# Nanobody mutations against an actinomycete VOC domain protein

The target was a VOC domain-containing protein from Actinomycetes.

Target sequence: MALRLGFIGIVTRNMSASLTFYRLLGAAVPERSDEPHVDTRLEDGTVLAWDTIDLIRHLDPGYESPSGGHRIALAFDQGTVSAVDDTYARLVEAGYEGRTKPWDAPWGQRYATVLDPDGNSVDLFAALEN

Starting nanobody, numbered sequentially along the chain: QVQLQESGGGLVQSGGSLRLSCAASRNDFMLISAGWYRQAPGNQRELVASISYNGNPYYVDSVKGRFTISRDIAENTVYLQMNSLNPEDTAVYYCKGRLASYFMAADYWGKGTQVTVSS

The two are predicted to dock like this:
Amino acid sequence: MALRLGFIGIVTRNMSASLTFYRLLGAAVPERSDEPHVDTRLEDGTVLAWDTIDLIRHLDPGYESPSGGHRIALAFDQGTVSAVDDTYARLVEAGYEGRTKPWDAPWGQRYATVLDPDGNSVDLFAALEN
Amino acid sequence: QVQLQESGGGLVQSGGSLRLSCAASRNDFMLISAGWYRQAPGNQRELVASISYNGNPYYVDSVKGRFTISRDIAENTVYLQMNSLNPEDTAVYYCKGRLASYFMAADYWGKGTQVTVSS
Repeated sequence: MALRLGFIGIVTRNMSASLTFYRLLGAAVPERSDEPHVDTRLEDGTVLAWDTIDLIRHLDPGYESPSGGHRIALAFDQGTVSAVDDTYARLVEAGYEGRTKPWDAPWGQRYATVLDPDGNSVDLFAALEN
Repeated sequence: QVQLQESGGGLVQSGGSLRLSCAASRNDFMLISAGWYRQAPGNQRELVASISYNGNPYYVDSVKGRFTISRDIAENTVYLQMNSLNPEDTAVYYCKGRLASYFMAADYWGKGTQVTVSS
């Protein structure tokens, strides 16, 4: 049986901000939730899930948020060059941190990087036209 | 396996009180919200009360002022305090709880507890 990515879990300090960020990115998440857990399934079957720090600390009282630079980056295919630029602009205009403005990367992609509300690196890309 | 367990049912005279409990059987799951439902013979199972993660209760009209739903986070338990019971409250009471663990959550039903109110 081939290896498949089942889910990615994100510990968030702010569920509302995370839902807004990932909704603007294109994920099918509710506009808000009072619950400490939200998940959604992407088109390829992979699940994104968010747990609040409070939920994680209930399960593991010794939990401490990581520090330092990112250790994992998530990259989302936007389909088109204009979608990369449009999504980046929507996120930055909503107040999220842009790390790298859209540019034509030498590996053949339109590419941009934003940070989600918890400081996770989120890349936006699409194949460049020939 | 995780389970929800109800307790506190029984036989009580009209005007009496009972306190139902609903608890998760495992410490690696958190009971984050719950609702109490009841089913009398020949009827559909109906919502009685629910409590959200933030502690906001909801009651159907027939129990307002008589029933109180509450949550004890430390005990991982939801309670239904039932006062001023009358024979029409006789039913099997079920807990439906949302249980969460690392990056997953789902709804579970308990097995039910019988409440019988005599005249």

All structures and binding effects described here were inferred by computation, not observed in experiments.

## 1. Y53F, F103K, A105V

In the starting nanobody, Y53 of CDR2 lay against target loop residue P36. In CDR3, A105 met target H37, while F103 nestled against target strand residues F7, G9, I10, V11, A49 and D51, hydrogen-bonding to D51 through its backbone.

Predicted affinity was much lower, and the mutant could not be placed reliably. Putting a charged lysine on a largely nonpolar patch was a plausible cause.

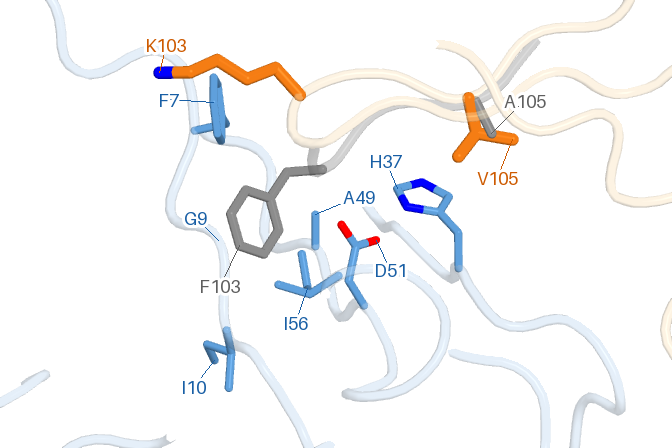
F103K and A105V are overlaid on the parent's pose near target F7, H37 and D51, with old side chains gray, new ones orange and target residues blue. In every panel, a dashed line is a polar contact in that particular model; the discussion ignores those that don't recur across predictions.

## 2. F29I, M30S, Y53P

In the nanobody's CDR1, F29 grazed target helix residue L59, and M30 rested against L55 and H58 of that helix. Y53 contacted target P36.

This mutant ranked far lower, with no dependable model of the complex. Serine and proline probably covered too little of the helix and loop, and proline may also have distorted CDR2.

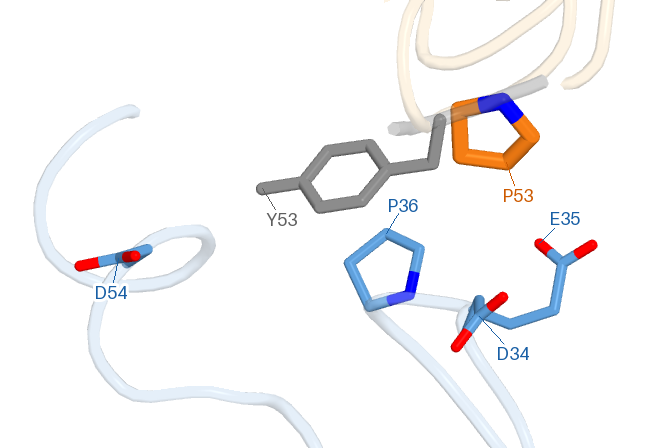
Y53P is shown beside target D34, E35, P36 and D54.

## 3. F29R, Y58N, M104Y

These mutations lay at the margins. F29 brushed target L59, M104 in CDR3 brushed target H37, and the nanobody's Y58 in CDR2 had no lasting contact.

The mutant came out ahead in the prediction and became the parent sequence. R29 lightly touched target H58 and L59, Y104 still skimmed H37, and N58 stayed clear of the target. Such small contact changes did not explain the gain.

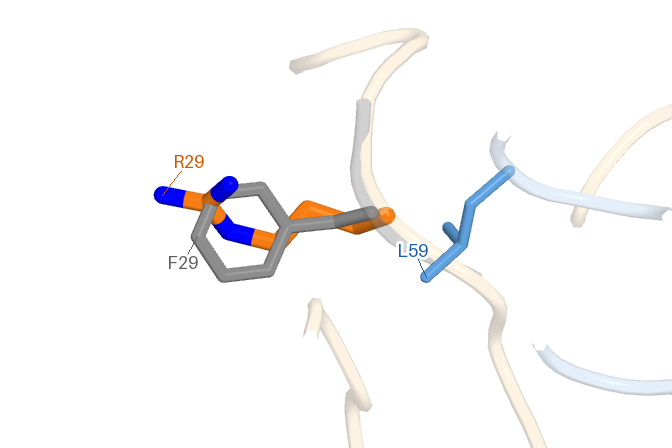
F29R is shown near target L59.

## 4. I32V, Y102G, F103S

The nanobody's I32 in CDR1 leaned on target P36. Y102 in CDR3 covered target helix residues I56 and L59, while F103 occupied the strand patch.

The combination was predicted to impair binding severely, and no convincing pose emerged. Removing neighboring aromatic rings likely stripped CDR3 of much of its hydrophobic contact.

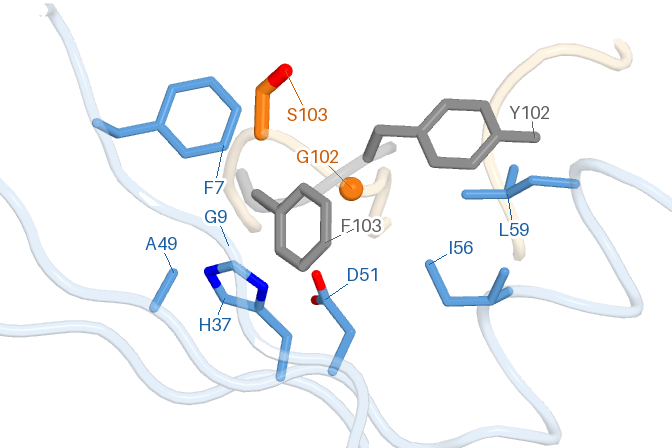
F103S and Y102G appear with target F7, A49, D51, I56 and L59.

## 5. Y53A, R98K, F103N

In the parent sequence, Y53 touched target E35 and P36, R98 in CDR3 formed a salt bridge with target E35, and F103 lay on the strands.

The mutant fell far behind in the prediction, and its position on the target was uncertain. Lysine preserved the positive charge, so the loss of the rings at 53 and 103 seemed the likelier explanation.

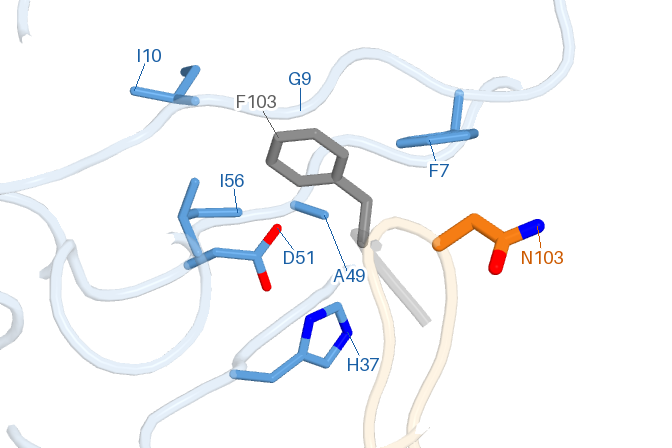
F103N is shown among target F7, G9, I10, A49 and D51.

## 6. M30G, N54H, A105Y

M30 contacted target L55 and H58, N54 in CDR2 hydrogen-bonded to target loop residue D34, and A105 sat against target H37.

Predicted affinity dropped sharply, with no trustworthy pose. Glycine offered the helix no side chain, histidine may have disrupted the hydrogen bond, and tyrosine may have crowded H37; these effects could not be separated.

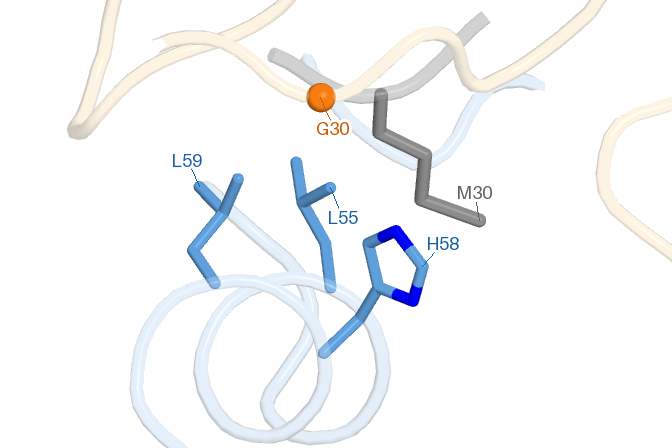
M30G is shown facing target L55, H58 and L59.

## 7. R29M, S33D, Y102S

R29 skimmed target H58 and L59, the nanobody's S33 in CDR1 just reached target E35, and Y102 lay across target I56 and L59.

The mutant ranked much lower and lacked a well-defined placement. Aspartate could have repelled E35, while serine at 102 was probably too small and polar for the helix surface.

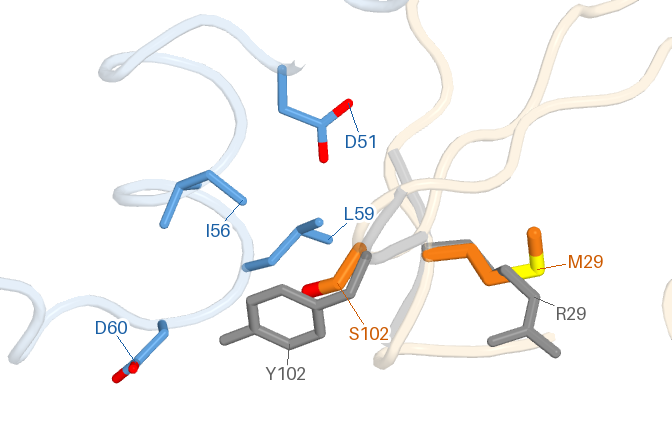
Y102S and R29M appear with target D51, I56, L59 and D60.

## 8. M30L, Y53R, A100W

M30 met target L55 and H58, Y53 met target E35 and P36, and A100 in CDR3 fitted against target L55.

This mutant came out far behind in the prediction. L30 retained only H58, while R53 kept both loop contacts. W100 spread across target H37, D51, L55, I56 and L59 and hydrogen-bonded to D51, but R98 lost its salt bridge to target E35. The bulky tryptophan may have gained its contacts by displacing other parts of CDR3.

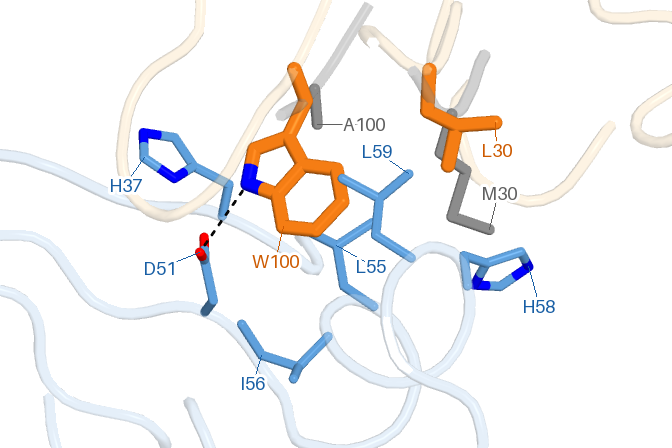
A100W and M30L are shown with target H37, D51, L55, H58 and L59.

## 9. I32V, Y102G, A105V

The nanobody's I32 contacted target P36, Y102 covered target I56 and L59, and A105 adjoined target H37.

A large loss of binding was predicted, and the pose was unresolved. As in mutant 4, I32V and Y102G appeared together, but here F103 was intact. Keeping that ring was evidently not enough, perhaps because glycine left the helix uncovered and loosened CDR3.

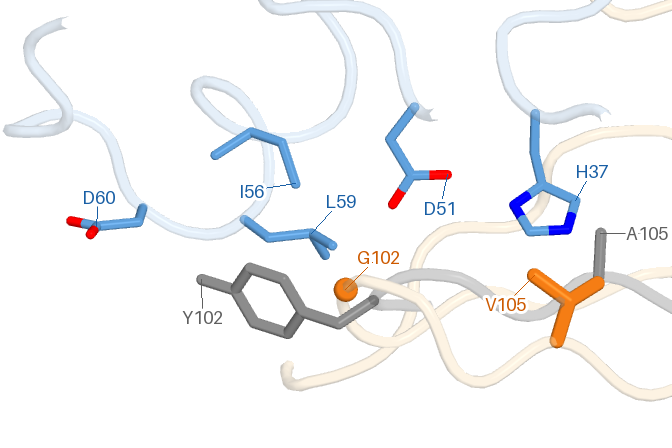
Y102G and A105V are shown near target H37, I56 and L59.

## 10. I32K, Y53W, Y102E

The nanobody's I32 and Y53 both rested on target P36, with Y53 also reaching E35. Y102 lay against target I56 and L59.

Predicted affinity was far lower, and no reliable complex was obtained. Lysine and glutamate brought charges to nonpolar contacts, a likely penalty that obscured any effect of the tryptophan.

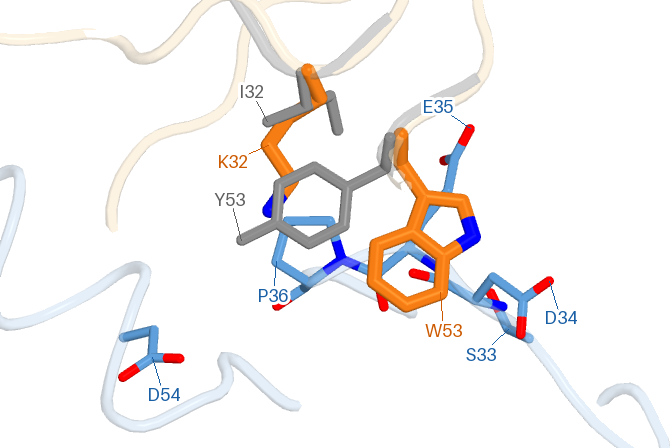
Y53W and I32K are overlaid on the parent's pose beside target D34, E35, P36 and D54.

## 11. M30I, N54T, F103Y

M30 touched target L55 and H58, N54 hydrogen-bonded to target D34, and F103 filled the strand patch.

The mutant ranked lower. I30 added target L59 to its contacts, but T54 only grazed D34. Y103 kept target F7, G9, V11 and D51, including the backbone hydrogen bond, while losing I10 and A49. The patch may have had little room for an added hydroxyl, although the lost D34 bond could also have mattered.

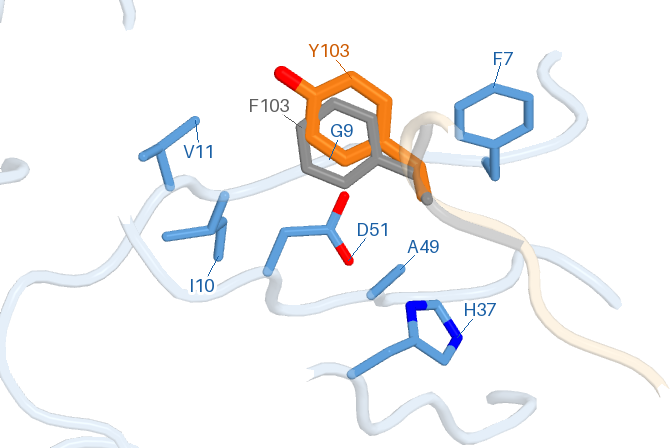
F103Y is shown among target F7, G9, I10, V11, A49 and D51.

## 12. S33D, R98N, Y102M

The nanobody's S33 lay at the edge of target E35, R98 formed a salt bridge with that glutamate, and Y102 contacted target I56 and L59.

These mutations were predicted to impair binding. D33 placed a negative charge near E35, N98 made no persistent contact, and Y53 lost touch with E35. M102 kept both helix contacts and added target D60, while F103 gained target I56. Trading attraction for repulsion around E35 probably accounted for the decline.

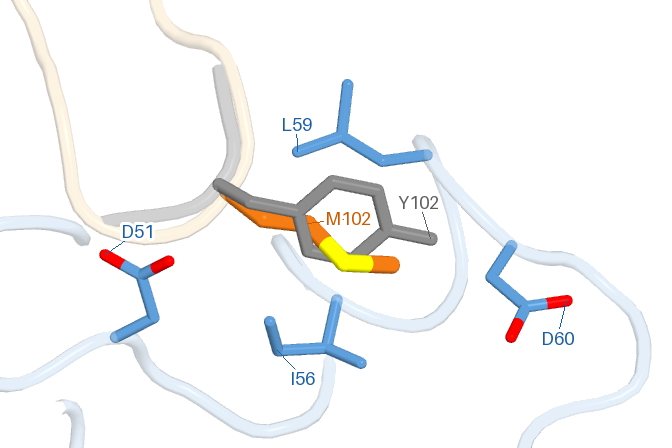
Y102M appears with target D51, I56, L59 and D60.

## 13. M30L, Y53W, Y102L

M30 rested against target L55 and H58, Y53 against target E35 and P36, and Y102 against target I56 and L59.

Predicted affinity was higher, and this mutant became the parent sequence. W53 stretched from target P36 to L55 and H58, and hydrogen-bonded to target D54. L30 contacted H58 and L59, L102 kept L59, and F103 picked up I56. Meanwhile, A100 left L55, and R98 came near the similarly charged target R32.

The larger ring plausibly helped by bridging loop and helix, with the leucines preserving nonpolar contact. No mutation could take sole credit: M30L and Y53W had each appeared in a much lower-ranked combination.

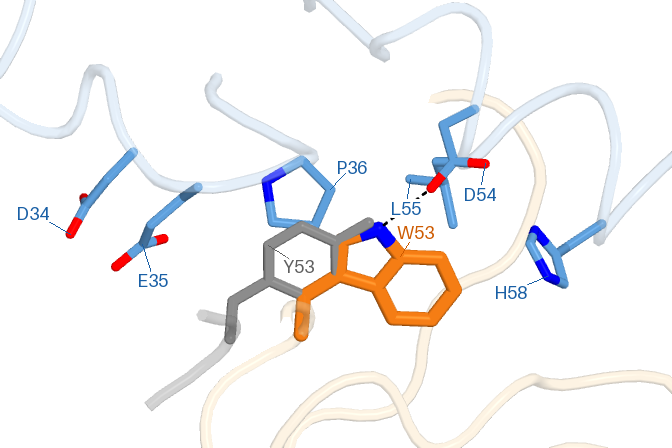
Y53W is shown with target P36, D54, L55 and H58.

## 14. N54Y, S101M, A105N

In the new parent sequence, N54 only brushed target D34. S101 in CDR3 lightly touched target D51 and L59, and A105 sat against target H37.

The mutant ranked far lower. Y54, M101 and N105 kept essentially the same contacts, and R98 moved away from target R32. Nothing in these contacts explained so large a drop.

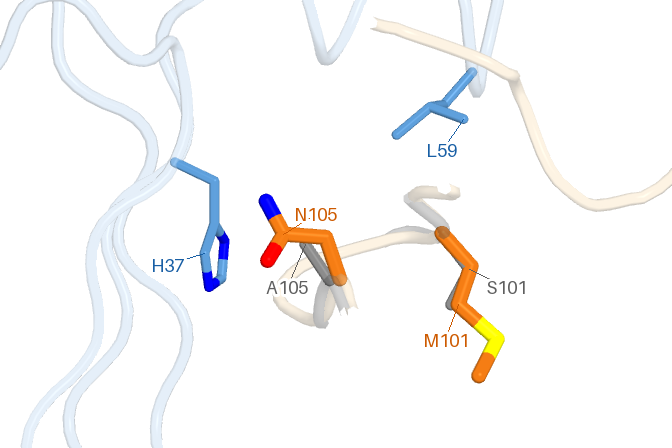
S101M and A105N are shown near target H37 and L59.

## 15. L30W, N54T, Y104R

L30 contacted target H58 and L59, while N54 and Y104 made glancing contact with target D34 and H37, respectively.

This mutant came out behind in the prediction. T54 still grazed D34, and R104 skimmed target F7 and H37. W30 lay against target L55 and H58, and A100 regained L55, but W53 lost both of those residues and its hydrogen bond to target D54. The tryptophans seemed to compete for the same stretch of helix.

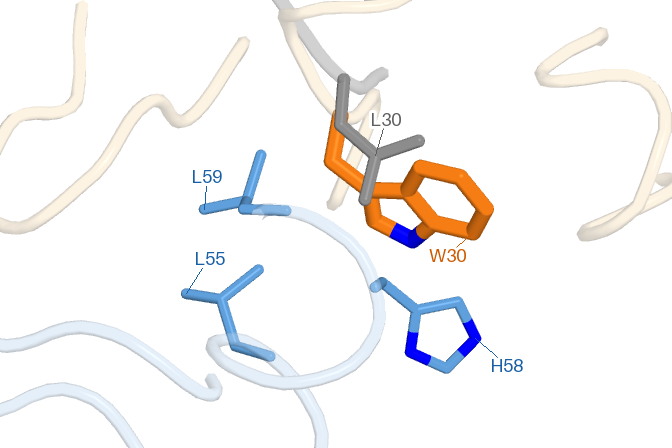
L30W is shown facing target L55, H58 and L59.

## 16. R98H, S101N, Y104S

R98 lay close to positively charged target R32, S101 brushed target D51 and L59, and Y104 brushed target H37.

Predicted affinity fell steeply. H98 hydrogen-bonded to target E35, S104 made a backbone hydrogen bond to H37, and N101 lightly touched H37 and D51. However, the unchanged F103 lost target G9, I10 and V11. CDR3 had probably shifted, gaining polar contacts at the expense of the ring's fit.

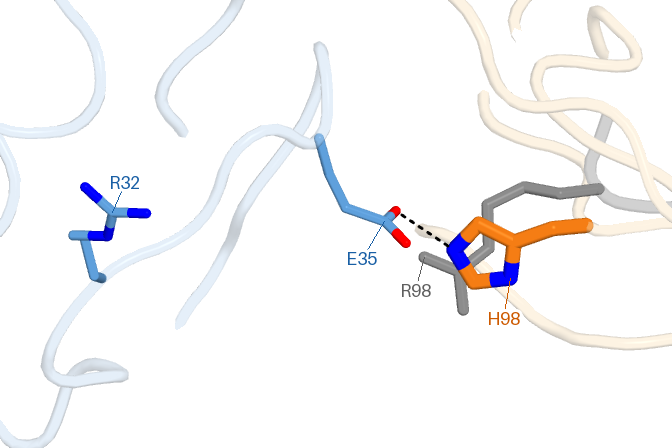
R98H appears beside target R32 and E35.

## 17. L30V, F103Q, Y104Q

L30 met target H58 and L59, and Y104 skimmed target H37. F103 spanned the strand patch and target I56, with its backbone bonded to target D51.

The mutations were predicted to impair binding greatly. V30 added target L55, and Q104 grazed target H37 and D39, but Q103 retained only target F7. A100 now touched H37, S101 formed a backbone hydrogen bond to it, and L102 reached F7. This rearrangement apparently could not compensate for the missing ring.

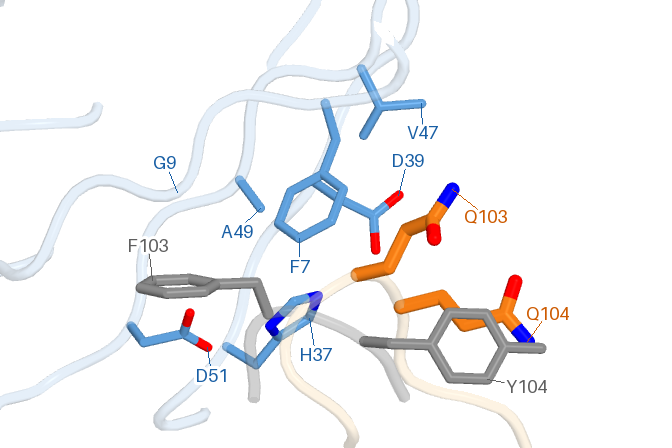
F103Q and Y104Q are shown with target F7, G9, H37, D39, A49 and D51.

## 18. R29F, W53Y, Y104G

R29 had no lasting contact, and Y104 lightly touched target H37. W53 bridged target P36, L55 and H58 and hydrogen-bonded to target D54.

The mutant ranked far lower and could not be positioned with confidence. Tyrosine may have lacked the reach of tryptophan. Yet F29 and Y53 had both been tolerated in the starting nanobody, so added CDR3 flexibility from glycine was another possible cause.

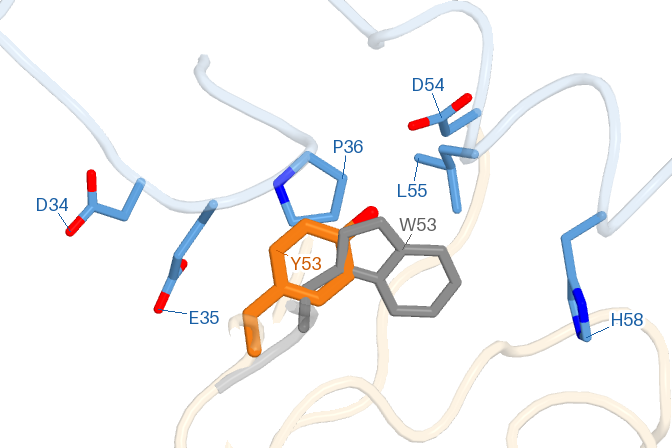
W53Y is shown with target P36, D54, L55 and H58.

## What the predictions favored

Mutant 13 was the best overall, carrying F29R, M30L, Y53W, Y58N, Y102L and M104Y. It ranked far above the starting nanobody, and its modelled interface was moderately confident.

Final sequence: QVQLQESGGGLVQSGGSLRLSCAASRNDRLLISAGWYRQAPGNQRELVASISWNGNPNYVDSVKGRFTISRDIAENTVYLQMNSLNPEDTAVYYCKGRLASLFYAADYWGKGTQVTVSS

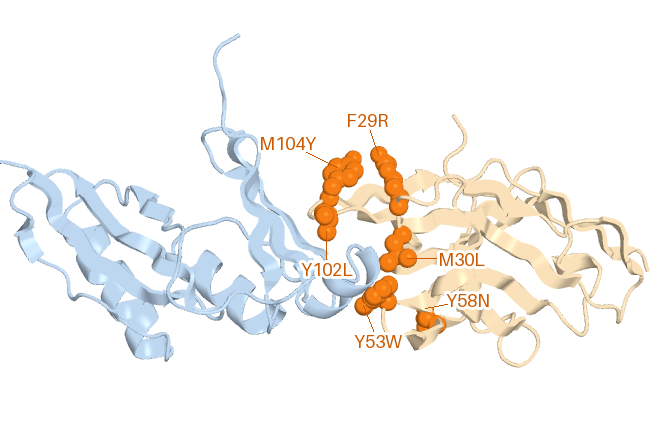
The final complex is shown with the target pale blue, the nanobody pale orange and the side chains that differ from the start as orange spheres.

Because mutations always came in groups, preferences at single positions remained inferences. The predictions favored phenylalanine at nanobody position 103, seated against the target strands around F7, G9, I10, V11 and A49, with a backbone hydrogen bond to D51. Every mutant that replaced it ranked lower, even with tyrosine.

Along the target helix, they favored medium-sized hydrophobic side chains, with leucines at nanobody positions 30 and 102, and a tryptophan at 53 linking target P36 to D54, L55 and H58. The best design also kept its I32 against target P36 and a small alanine at 105 against target H37. Arginine at 98 initially paired with target E35, and no mutant replacing it came out ahead, although it ended up near target R32.

The predictions argued against tiny, polar or charged replacements at nanobody positions 102 and 103, tiny side chains at 30, an acidic residue near target E35, and tryptophan at 30 or 100. Added contacts were not favored when they came at the cost of seating F103 on the strands or W53 against the helix.